Mutating a nanobody against a NUDIX hydrolase

The starting design is a nanobody modelled against a NUDIX family hydrolase from Bacillota. None of these binders has been made or tested; the structures and binding outcomes are all computed.

Target sequence: MEKTVNKNYVYQGRIIKVRNDDALAENGNPCKREIVEHRGGAAILAVEEKKFVYLVRQYRYAYEKELLEIPAGKIEENENPYDTAIRELEEELGLKADKIEPFGEVYPTPGYCNEIIRLYLAEKFVRTHTHFDDDEYLESFKLTLDEAIKMIMDGTIKDSKTIVALLKYKEMQKG

Starting nanobody: QVQLQESGGGLVQAGGSLRLSCAASGNTLSKYGMGWYRQAPGKEREFVAAIGKKGRTLYADSVKGRFTISRDNAKNTVYLQMNSLKPEDTAVYYCASQIGDYWGQGTQVTVSS

In silico complex, binder last:
């Protein structure tokens, strides 16, 4: 087990904090550890008739492009991930679910970031289409599960939490 | 209440072209994405193409380069231009909203060899 000697914050922003810690390696030697702190996120796979899935086109500034993703967002201060997932489903797709199921966790960047993304599954939801004219919703796509899997295999879908959720759901359908 | 009406299907020789139309009632769906799906006899319904509310498109790999989805928001209508048709494209084609349960009745496309 490695030991932290000093936490040295070099940047503290709204979304992330960055540290360059003084630490001791397991052999006791001094070392530096670069860490990004992130409150984490929740993501939700909405499935209709065990066959159709919903993806959104999400602009990702770090890659300067739009990615195909399941709805997701960061956990706000004092918010639990379950409520984050329900909120993001409604905000991004206009879908309201009263009950969702935990669907695992992913560590997207364990080498230097402590972000955890909690996954959820919604198989029952209603549409809140009194707001369907609102430009606040992301552009969405309803795909068959099989086509979404093909898009993973050919590299069209690159977002890791989306790949994990889709493949996990497909594998569960095998029993 | 929303209704979708497909048209433009028919019989065509391999290599030919067809243009499918999907007219939505009213203008409420102009803010939603729309998609095309197809179902051949004895097979599950499969995704063909989608166009989002902002005009971004997605295509199944089997139709890329041959099919083009487009929309005319003033007419609340979505089109599927189908070129270089193959016998494997034979199916009933359905349009559907990308959010919601609105499906058309389907239009038959038959591609003869």
């Amino acid at each position: 087990m490695e030991k932290t000697v000093n936490k040295n914050y070099v940047y503290q922003g709204r979304i992330i904090k960055v540290r360059n810690d003084d630490a001791l390696a397991e052999n006791g030697n001094p070392c530096k550890r670069e860490i990004v702190e992130h409150r984490g996120g929740a993501a939700i796979l909405a499935v209709e008739e065990k066959k159709f899935v919903y993806l959104v086109r999400q602009y990702r500034y770090a890659y300067e492009k739009e990615l195909l993703e399941i709805p997701a967002g960061k956990i706000e201060e004092n918010e639990n991930p379950y409520d984050t997932a329900i909120r993001e489903l409604e905000e991004e797709l206009g879908l309201k679910a009263d009950k969702i199921e935990p669907f695992g966790e992913v560590y997207p960047t364990p080498g230097y970031c402590n972000e955890i993304i909690r996954l959820y599954l919604a198989e029952k939801f209603v549409r809140t289409h009194t707001h369907f004219d609102d430009d606040e919703y992301l552009e969405s796509f309803k795909l068959t599960l099989d086509e979404a899997i093909k898009m993973i295999m050919d590299g069209t879908i690159k977002d890791s939490k989306t790949i994990v959720a889709l493949l996990k759901y497909k594998e569960m359908q095998k029993g | 209440q929303v209704q979708l009406q497909e048209s433009g299907g028919g019989l065509v020789q391999a290599g030919g072209s067809l243009r499918l139309s999907c007219a939505a009632s009213g203008n409420t769906l102009s803010k939603y994405g729309m998609g095309w799906y197809r179902q051949a006899p004895g097979k599950e319904r499969e995704f063909v193409a989608a166009i989002g509310k902002k005009g971004r498109t997605l295509y199944a790999d089997s139709v890329k380069g041959r099919f083009t989805i487009s929309r005319d928001n003033a007419k609340n209508t979505v089109y599927l231009q189908m070129n270089s048709l193959k016998p494997e494209d034979t199916a009933v084609y359905y349009c559907a909203s990308q959010i919601g349960d609105y499906w058309g009745q389907g239009t038959q496309v038959t591609v003869s060899s």

Residues are numbered sequentially along each chain, not by an antibody scheme. The nanobody's CDR2 and CDR3 loops lie against the target's E139 and the strand that follows, including F141 and K142. Its framework takes part too: Y37 and W103 rest on target F52, and F47 meets target L143, T144 and E147. Each variant mutates the current lead, the best nanobody so far, which at first is the starting design.

The first variant combines G100E and D101K in CDR3. G100 makes a backbone hydrogen bond to target K142, while D101 forms a salt bridge with target R127 and lies near the like-charged E48. After these mutations, does the binder attach better in the model?

Prediction: No, it attaches less well. No reliable bound arrangement emerges. Losing glycine's flexibility or placing a positive charge near R127 could be responsible, but the two cannot be separated.

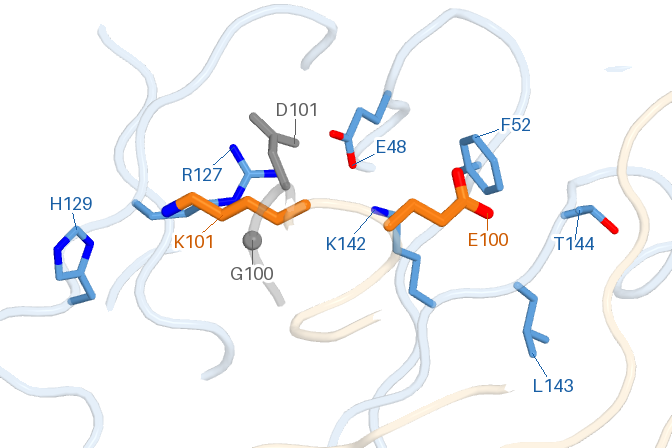
G100E and D101K overlaid on the earlier pose near target E48, R127 and K142, with old side chains gray, new ones orange and target residues blue. Only one of the repeated predictions is pictured each time, with dashes for its possible hydrogen bonds; only those that persist from model to model count as bonds in the text.

Next come L58R in CDR2 and I99V in CDR3. L58 rests against target L68 and F141, and I99 grazes target Y54, L93, L95 and R127. Where is this variant expected to land relative to the current lead?

Prediction: Below it. The model cannot place it with confidence. A charged arginine seems a poor match for the hydrophobic L68 and F141, though this pair does not isolate it.

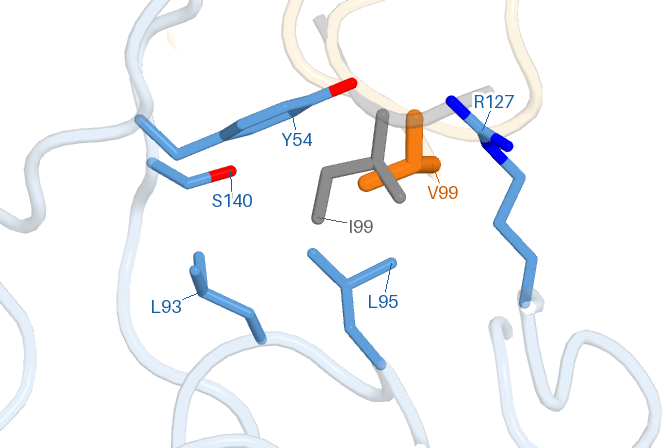
I99V overlaid on the earlier pose, with target Y54, L93, L95 and R127.

R56K changes a CDR2 arginine that forms a salt bridge with target E66, lies against target E139 and the like-charged R57, and hydrogen-bonds to E139 through its backbone. Is this variant modelled to bind more tightly than the current lead?

Prediction: No; binding is weaker. Its placement is uncertain. Lysine may keep the repulsion from R57 while reproducing arginine's favorable contacts poorly.

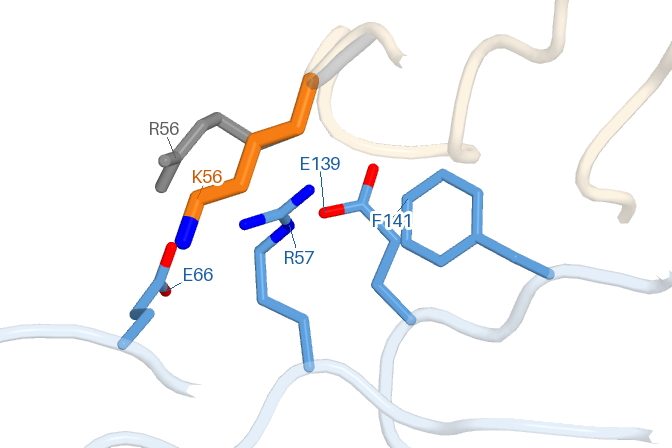
R56K overlaid on the earlier pose, with target R57, E66 and E139.

Another variant pairs K31V with R56T. K31, in CDR1, only brushes target F132 and D133, and R56 sits among target R57, E66 and E139. If built, would it be expected to beat the current lead at binding?

Prediction: Most likely, yes, and by a wide margin, so it becomes the lead. V31 settles against F132. T56 gives up the E66 salt bridge but hydrogen-bonds to R57 and E139 and contacts F141. A short, neutral hydroxyl side chain plausibly suits these mixed charges better than arginine or lysine, although the gain belongs to both mutations together.

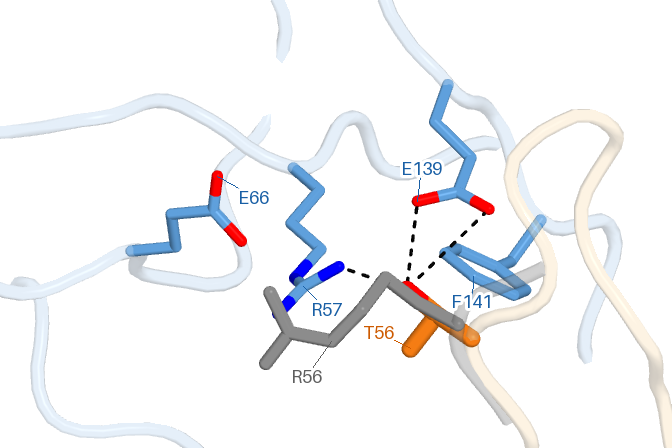
R56T beside target R57, E66, E139 and F141.

S97Y enlarges a serine at the base of CDR3 that has only glancing contact with target K142. Does the modelled binder attach better afterwards?

Prediction: No, it attaches far less well. No dependable complex is found. Since the serine scarcely reaches the target, the bulky ring may act by disturbing the nanobody's own loop.

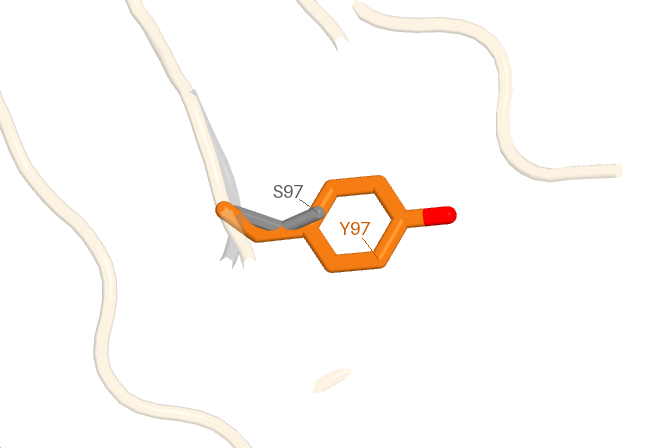
S97Y overlaid on the earlier pose, with no target residue close enough to draw.

S97P puts proline in place of the same serine, at the fringe of target K142. Where does the calculation put this variant relative to the current lead?

Prediction: Far above it, and it takes over as lead. Proline itself still only grazes K142, but its neighbors gain: I99 contacts target L93, the G100 backbone hydrogen-bonds to target Y54, and D101 lies against target E48. Proline restricts the backbone and probably holds CDR3 in a shape that fits.

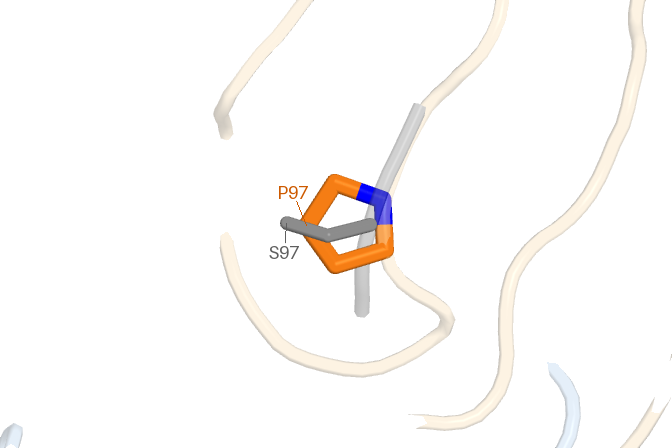
S97P, with no target residue close enough to draw.

I99V now appears alone. In the current lead, I99 nestles against target Y54, L93, R127 and S140. Is the variant predicted to bind more tightly?

Prediction: No, binding is essentially unchanged, and isoleucine stays. Valine contacts target L95 and R127, so a slightly smaller branched hydrophobe appears adequate. This points toward L58R as the trouble in the earlier pair, though the lead has changed since then.

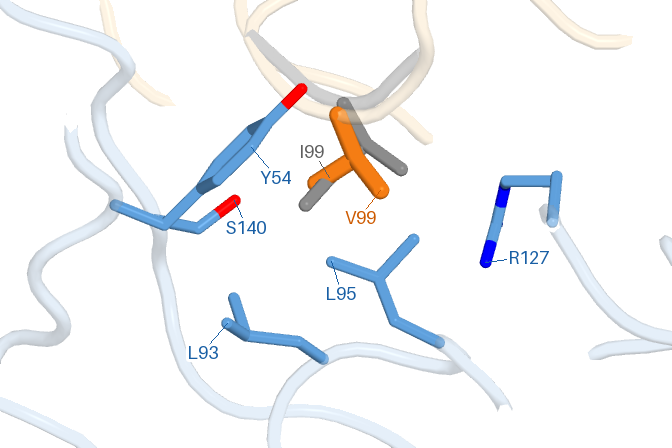
I99V among target Y54, L93, L95, R127 and S140.

The next variant carries S30D and K53V. S30, in CDR1, makes no lasting contact with the target. K53, in CDR2, hydrogen-bonds to the backbone of target D134 and Y137, and meets target E139 through packing and its own backbone hydrogen bond. Would this variant be expected to outbind the current lead?

Prediction: Most likely, yes, and both mutations are carried forward. D30 stays clear of the target, and V53 keeps only the E139 contacts. Elsewhere, the nanobody's R45, I99 and Y102 gain contact with target F52, L95 and R127, respectively. The lysine's hydrogen bonds seem dispensable, but the contacts do not show which mutation helps.

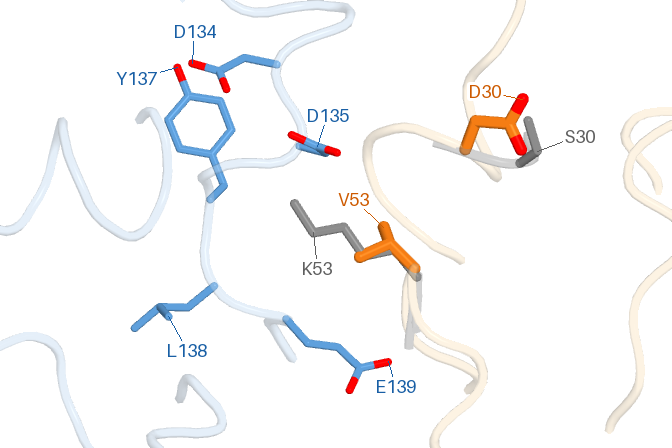
K53V and S30D, with target D134, Y137 and E139.

G52I adds a branched side chain to a CDR2 glycine that lightly touches target E139 and F141. Does the binder attach better in the model?

Prediction: No, it attaches far less well. The model finds no convincing placement. There may be no room for isoleucine where the neighboring CDR2 backbone draws close to E139.

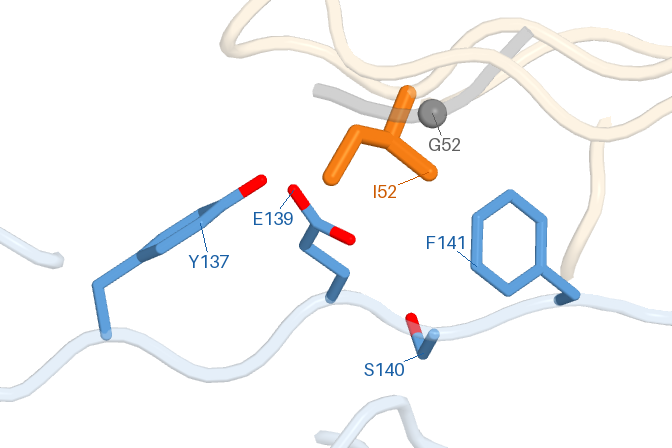
G52I overlooking target Y137, E139, S140 and F141.

Q98Y replaces a CDR3 glutamine that lies against target F141 and K142 and hydrogen-bonds to the K142 backbone. Where is this variant expected to fall relative to the current lead?

Prediction: Far below it. The bound arrangement is no longer well defined. A rigid aromatic ring probably cannot reproduce the slender amide's fit and hydrogen bond along the strand.

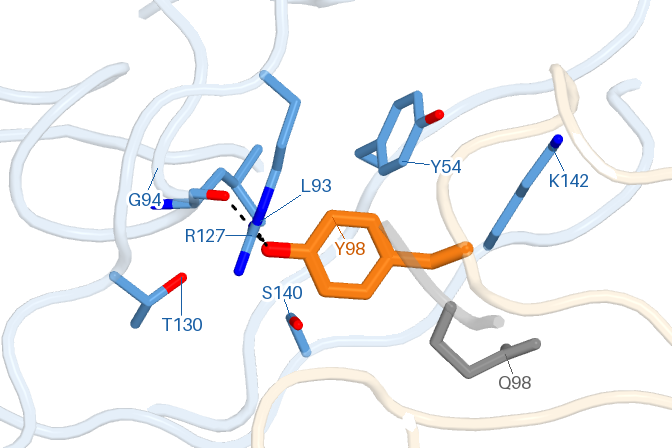
Q98Y with target Y54, R127, S140 and K142.

G100L alters the CDR3 glycine whose backbone now hydrogen-bonds to target Y54 and K142. Does this variant have tighter computed binding than the current lead?

Prediction: No; binding is much weaker. L100 loses those hydrogen bonds and merely skims target R127 and K142. The nanobody's Y32, R45 and V53 also lose packing, despite new framework contacts with target E147 and D154. A side chain here likely prevents the close backbone approach that glycine allows.

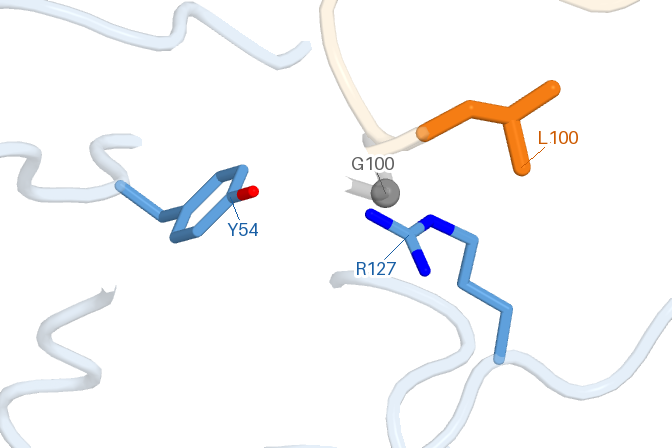
G100L beside target Y54 and R127.

V31Q and G100W come together. V31 rests on target F132, and G100 has its backbone bonds to target Y54 and K142. If built, would this variant be expected to beat the current lead?

Prediction: Probably not; it would fall short. Q31 lets go of F132. W100 reaches target H129 and keeps the K142 bond, but the Y54 bond disappears and the nanobody's I99 leaves target L93 and L95. Either mutation may contribute, though losing the Y54 bond echoes G100L.

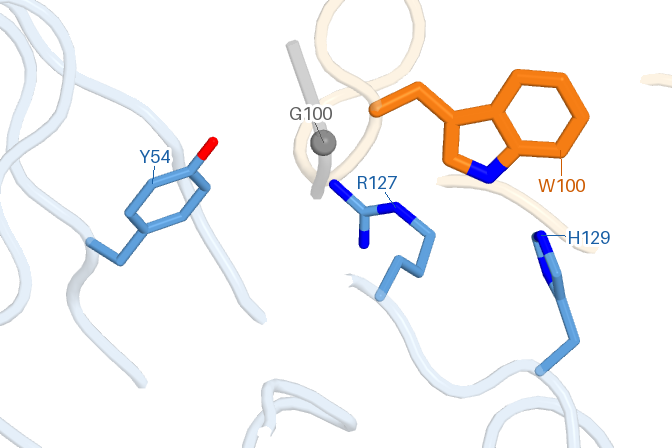
G100W near target Y54, R127 and H129.

I99Y changes the isoleucine now surrounded by target Y54, L93, L95, R127 and S140, with a backbone hydrogen bond to R127. Does the modelled binder attach better?

Prediction: No, it attaches less well. Tyrosine retains only packing with L93 and R127, and the nanobody's Y32 stops leaning on R127. New contacts from the nanobody's K54 to target Y137 do not compensate. The ring is probably the wrong size and shape for a pocket that accepts isoleucine or valine.

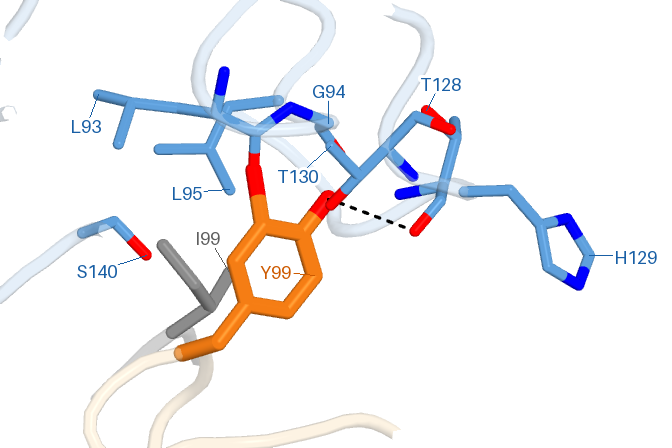
I99Y near target L93, L95, H129 and S140.

Y32L is paired with P97G. Y32, in CDR1, hydrogen-bonds to target R127 and lies against both R127 and F132, whereas P97 just brushes target R127 and K142. Where does the model place this variant relative to the current lead?

Prediction: Below it. L32 only grazes R127, G97 remains marginal, and the nanobody's R45, D61 and D101 lose contacts. Leucine lacks tyrosine's ring and hydroxyl, and glycine probably loosens CDR3, but their shares are unknown.

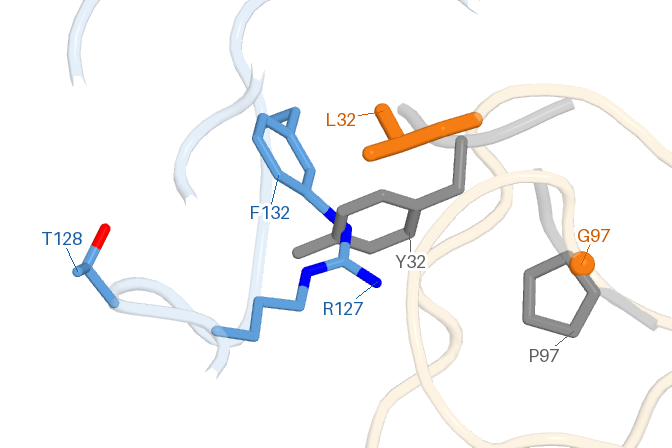
Y32L and P97G, with target R127, T128 and F132.

I99D puts a carboxylate where isoleucine meets target Y54, L93, L95, R127 and S140. Is this variant predicted to bind more tightly than the current lead?

Prediction: No; binding is weaker. D99 keeps its packing and backbone bond with R127 but forms no salt bridge and loses the rest of the pocket. A charge likely suits the leucine-lined surface poorly, even with an arginine nearby.

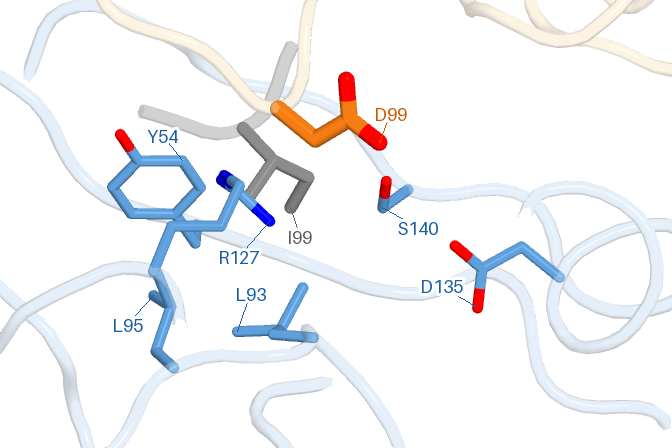
I99D among target Y54, L93, L95 and R127.

D101N neutralizes a CDR3 aspartate that touches target E48 and sits near the negative charges of both E48 and E49. Would this variant be expected to beat the current lead at binding?

Prediction: Probably not; they would be even, so aspartate stays. N101 hydrogen-bonds to both glutamates, but the nanobody's R45, F47 and D61 lose contacts with target F52, T144 and E147, respectively. Those losses may offset the better local chemistry.

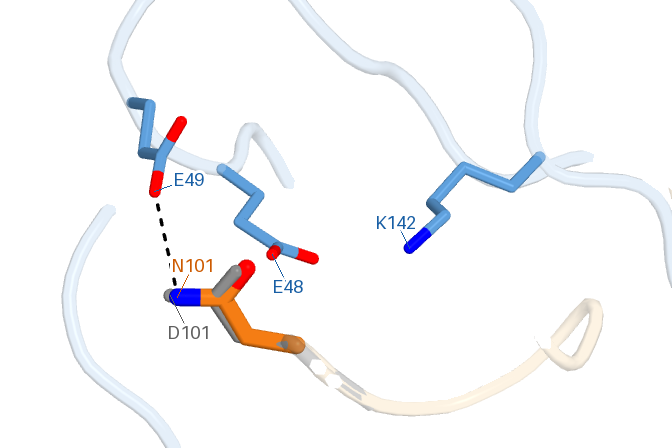
D101N beside target E48, E49 and K142.

N27Y and V31H both fall in CDR1. N27 has no persistent target contact, and V31 rests on target F132. After these mutations, does the binder attach better in the model?

Prediction: No, about as before, and the lead is unchanged. Y27 skims target R127, and H31 preserves the F132 contact, suggesting that a ring can stand in for valine. Losses at the nanobody's R45, D61 and I99 have little apparent net effect.

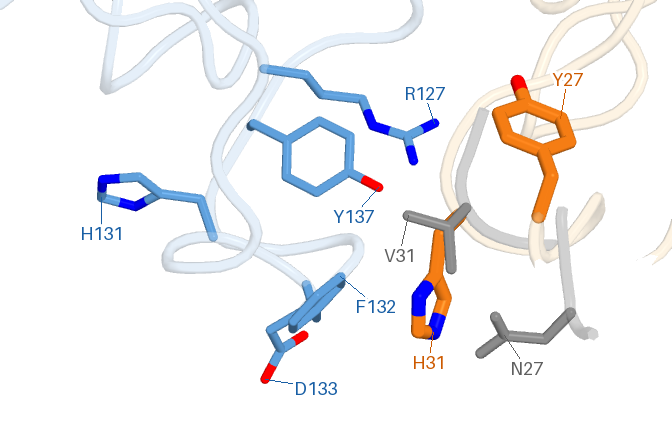
N27Y and V31H near target R127, H131 and F132.

The best design overall carries S30D, K31V, K53V, R56T and S97P. It is predicted to bind far better than the start, with a confidently modelled interface.

Final nanobody: QVQLQESGGGLVQAGGSLRLSCAASGNTLDVYGMGWYRQAPGKEREFVAAIGVKGTTLYADSVKGRFTISRDNAKNTVYLQMNSLKPEDTAVYYCAPQIGDYWGQGTQVTVSS

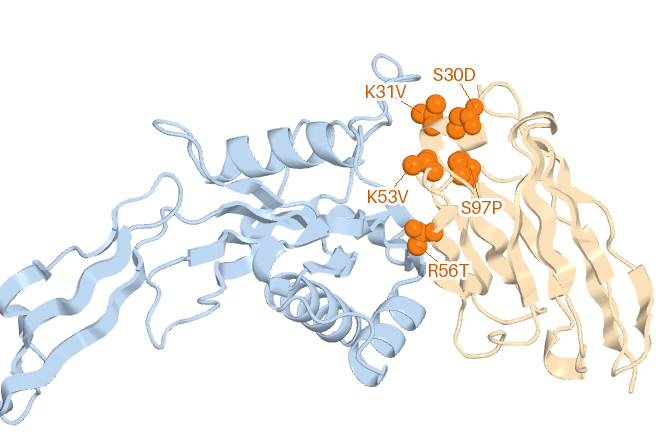
The whole final complex, with the target pale blue, the binder pale orange and side chains that differ from the start as orange spheres.

For this target, the predictions favor a close fit along E139 to K142. The nanobody's residues 53 to 56 hydrogen-bond to E139 through their backbone, Q98 bonds to the K142 backbone, and the glycines at 52 and 100 appear to allow that approach. Proline at 97 is the clearest single gain, probably by shaping CDR3.

Around this core, the predictions favor a branched aliphatic residue at binder position 99 for the pocket at target L93 and L95, leucine at 58 against target L68 and F141, and tyrosine at 32 against target R127 and F132. Threonine at 56, between target R57 and E139, and valine at 31, on F132, are favored as a pair, as are D30 and V53. Histidine appears tolerated at 31 and asparagine at 101. Framework Y37, F47 and W103 supply aromatic contacts in both the starting and final models, though none was varied.

The predictions argue against bulky side chains at binder positions 52, 97, 98 and 100, tyrosine or aspartate at 99, lysine at 56 and, less certainly, arginine at 58.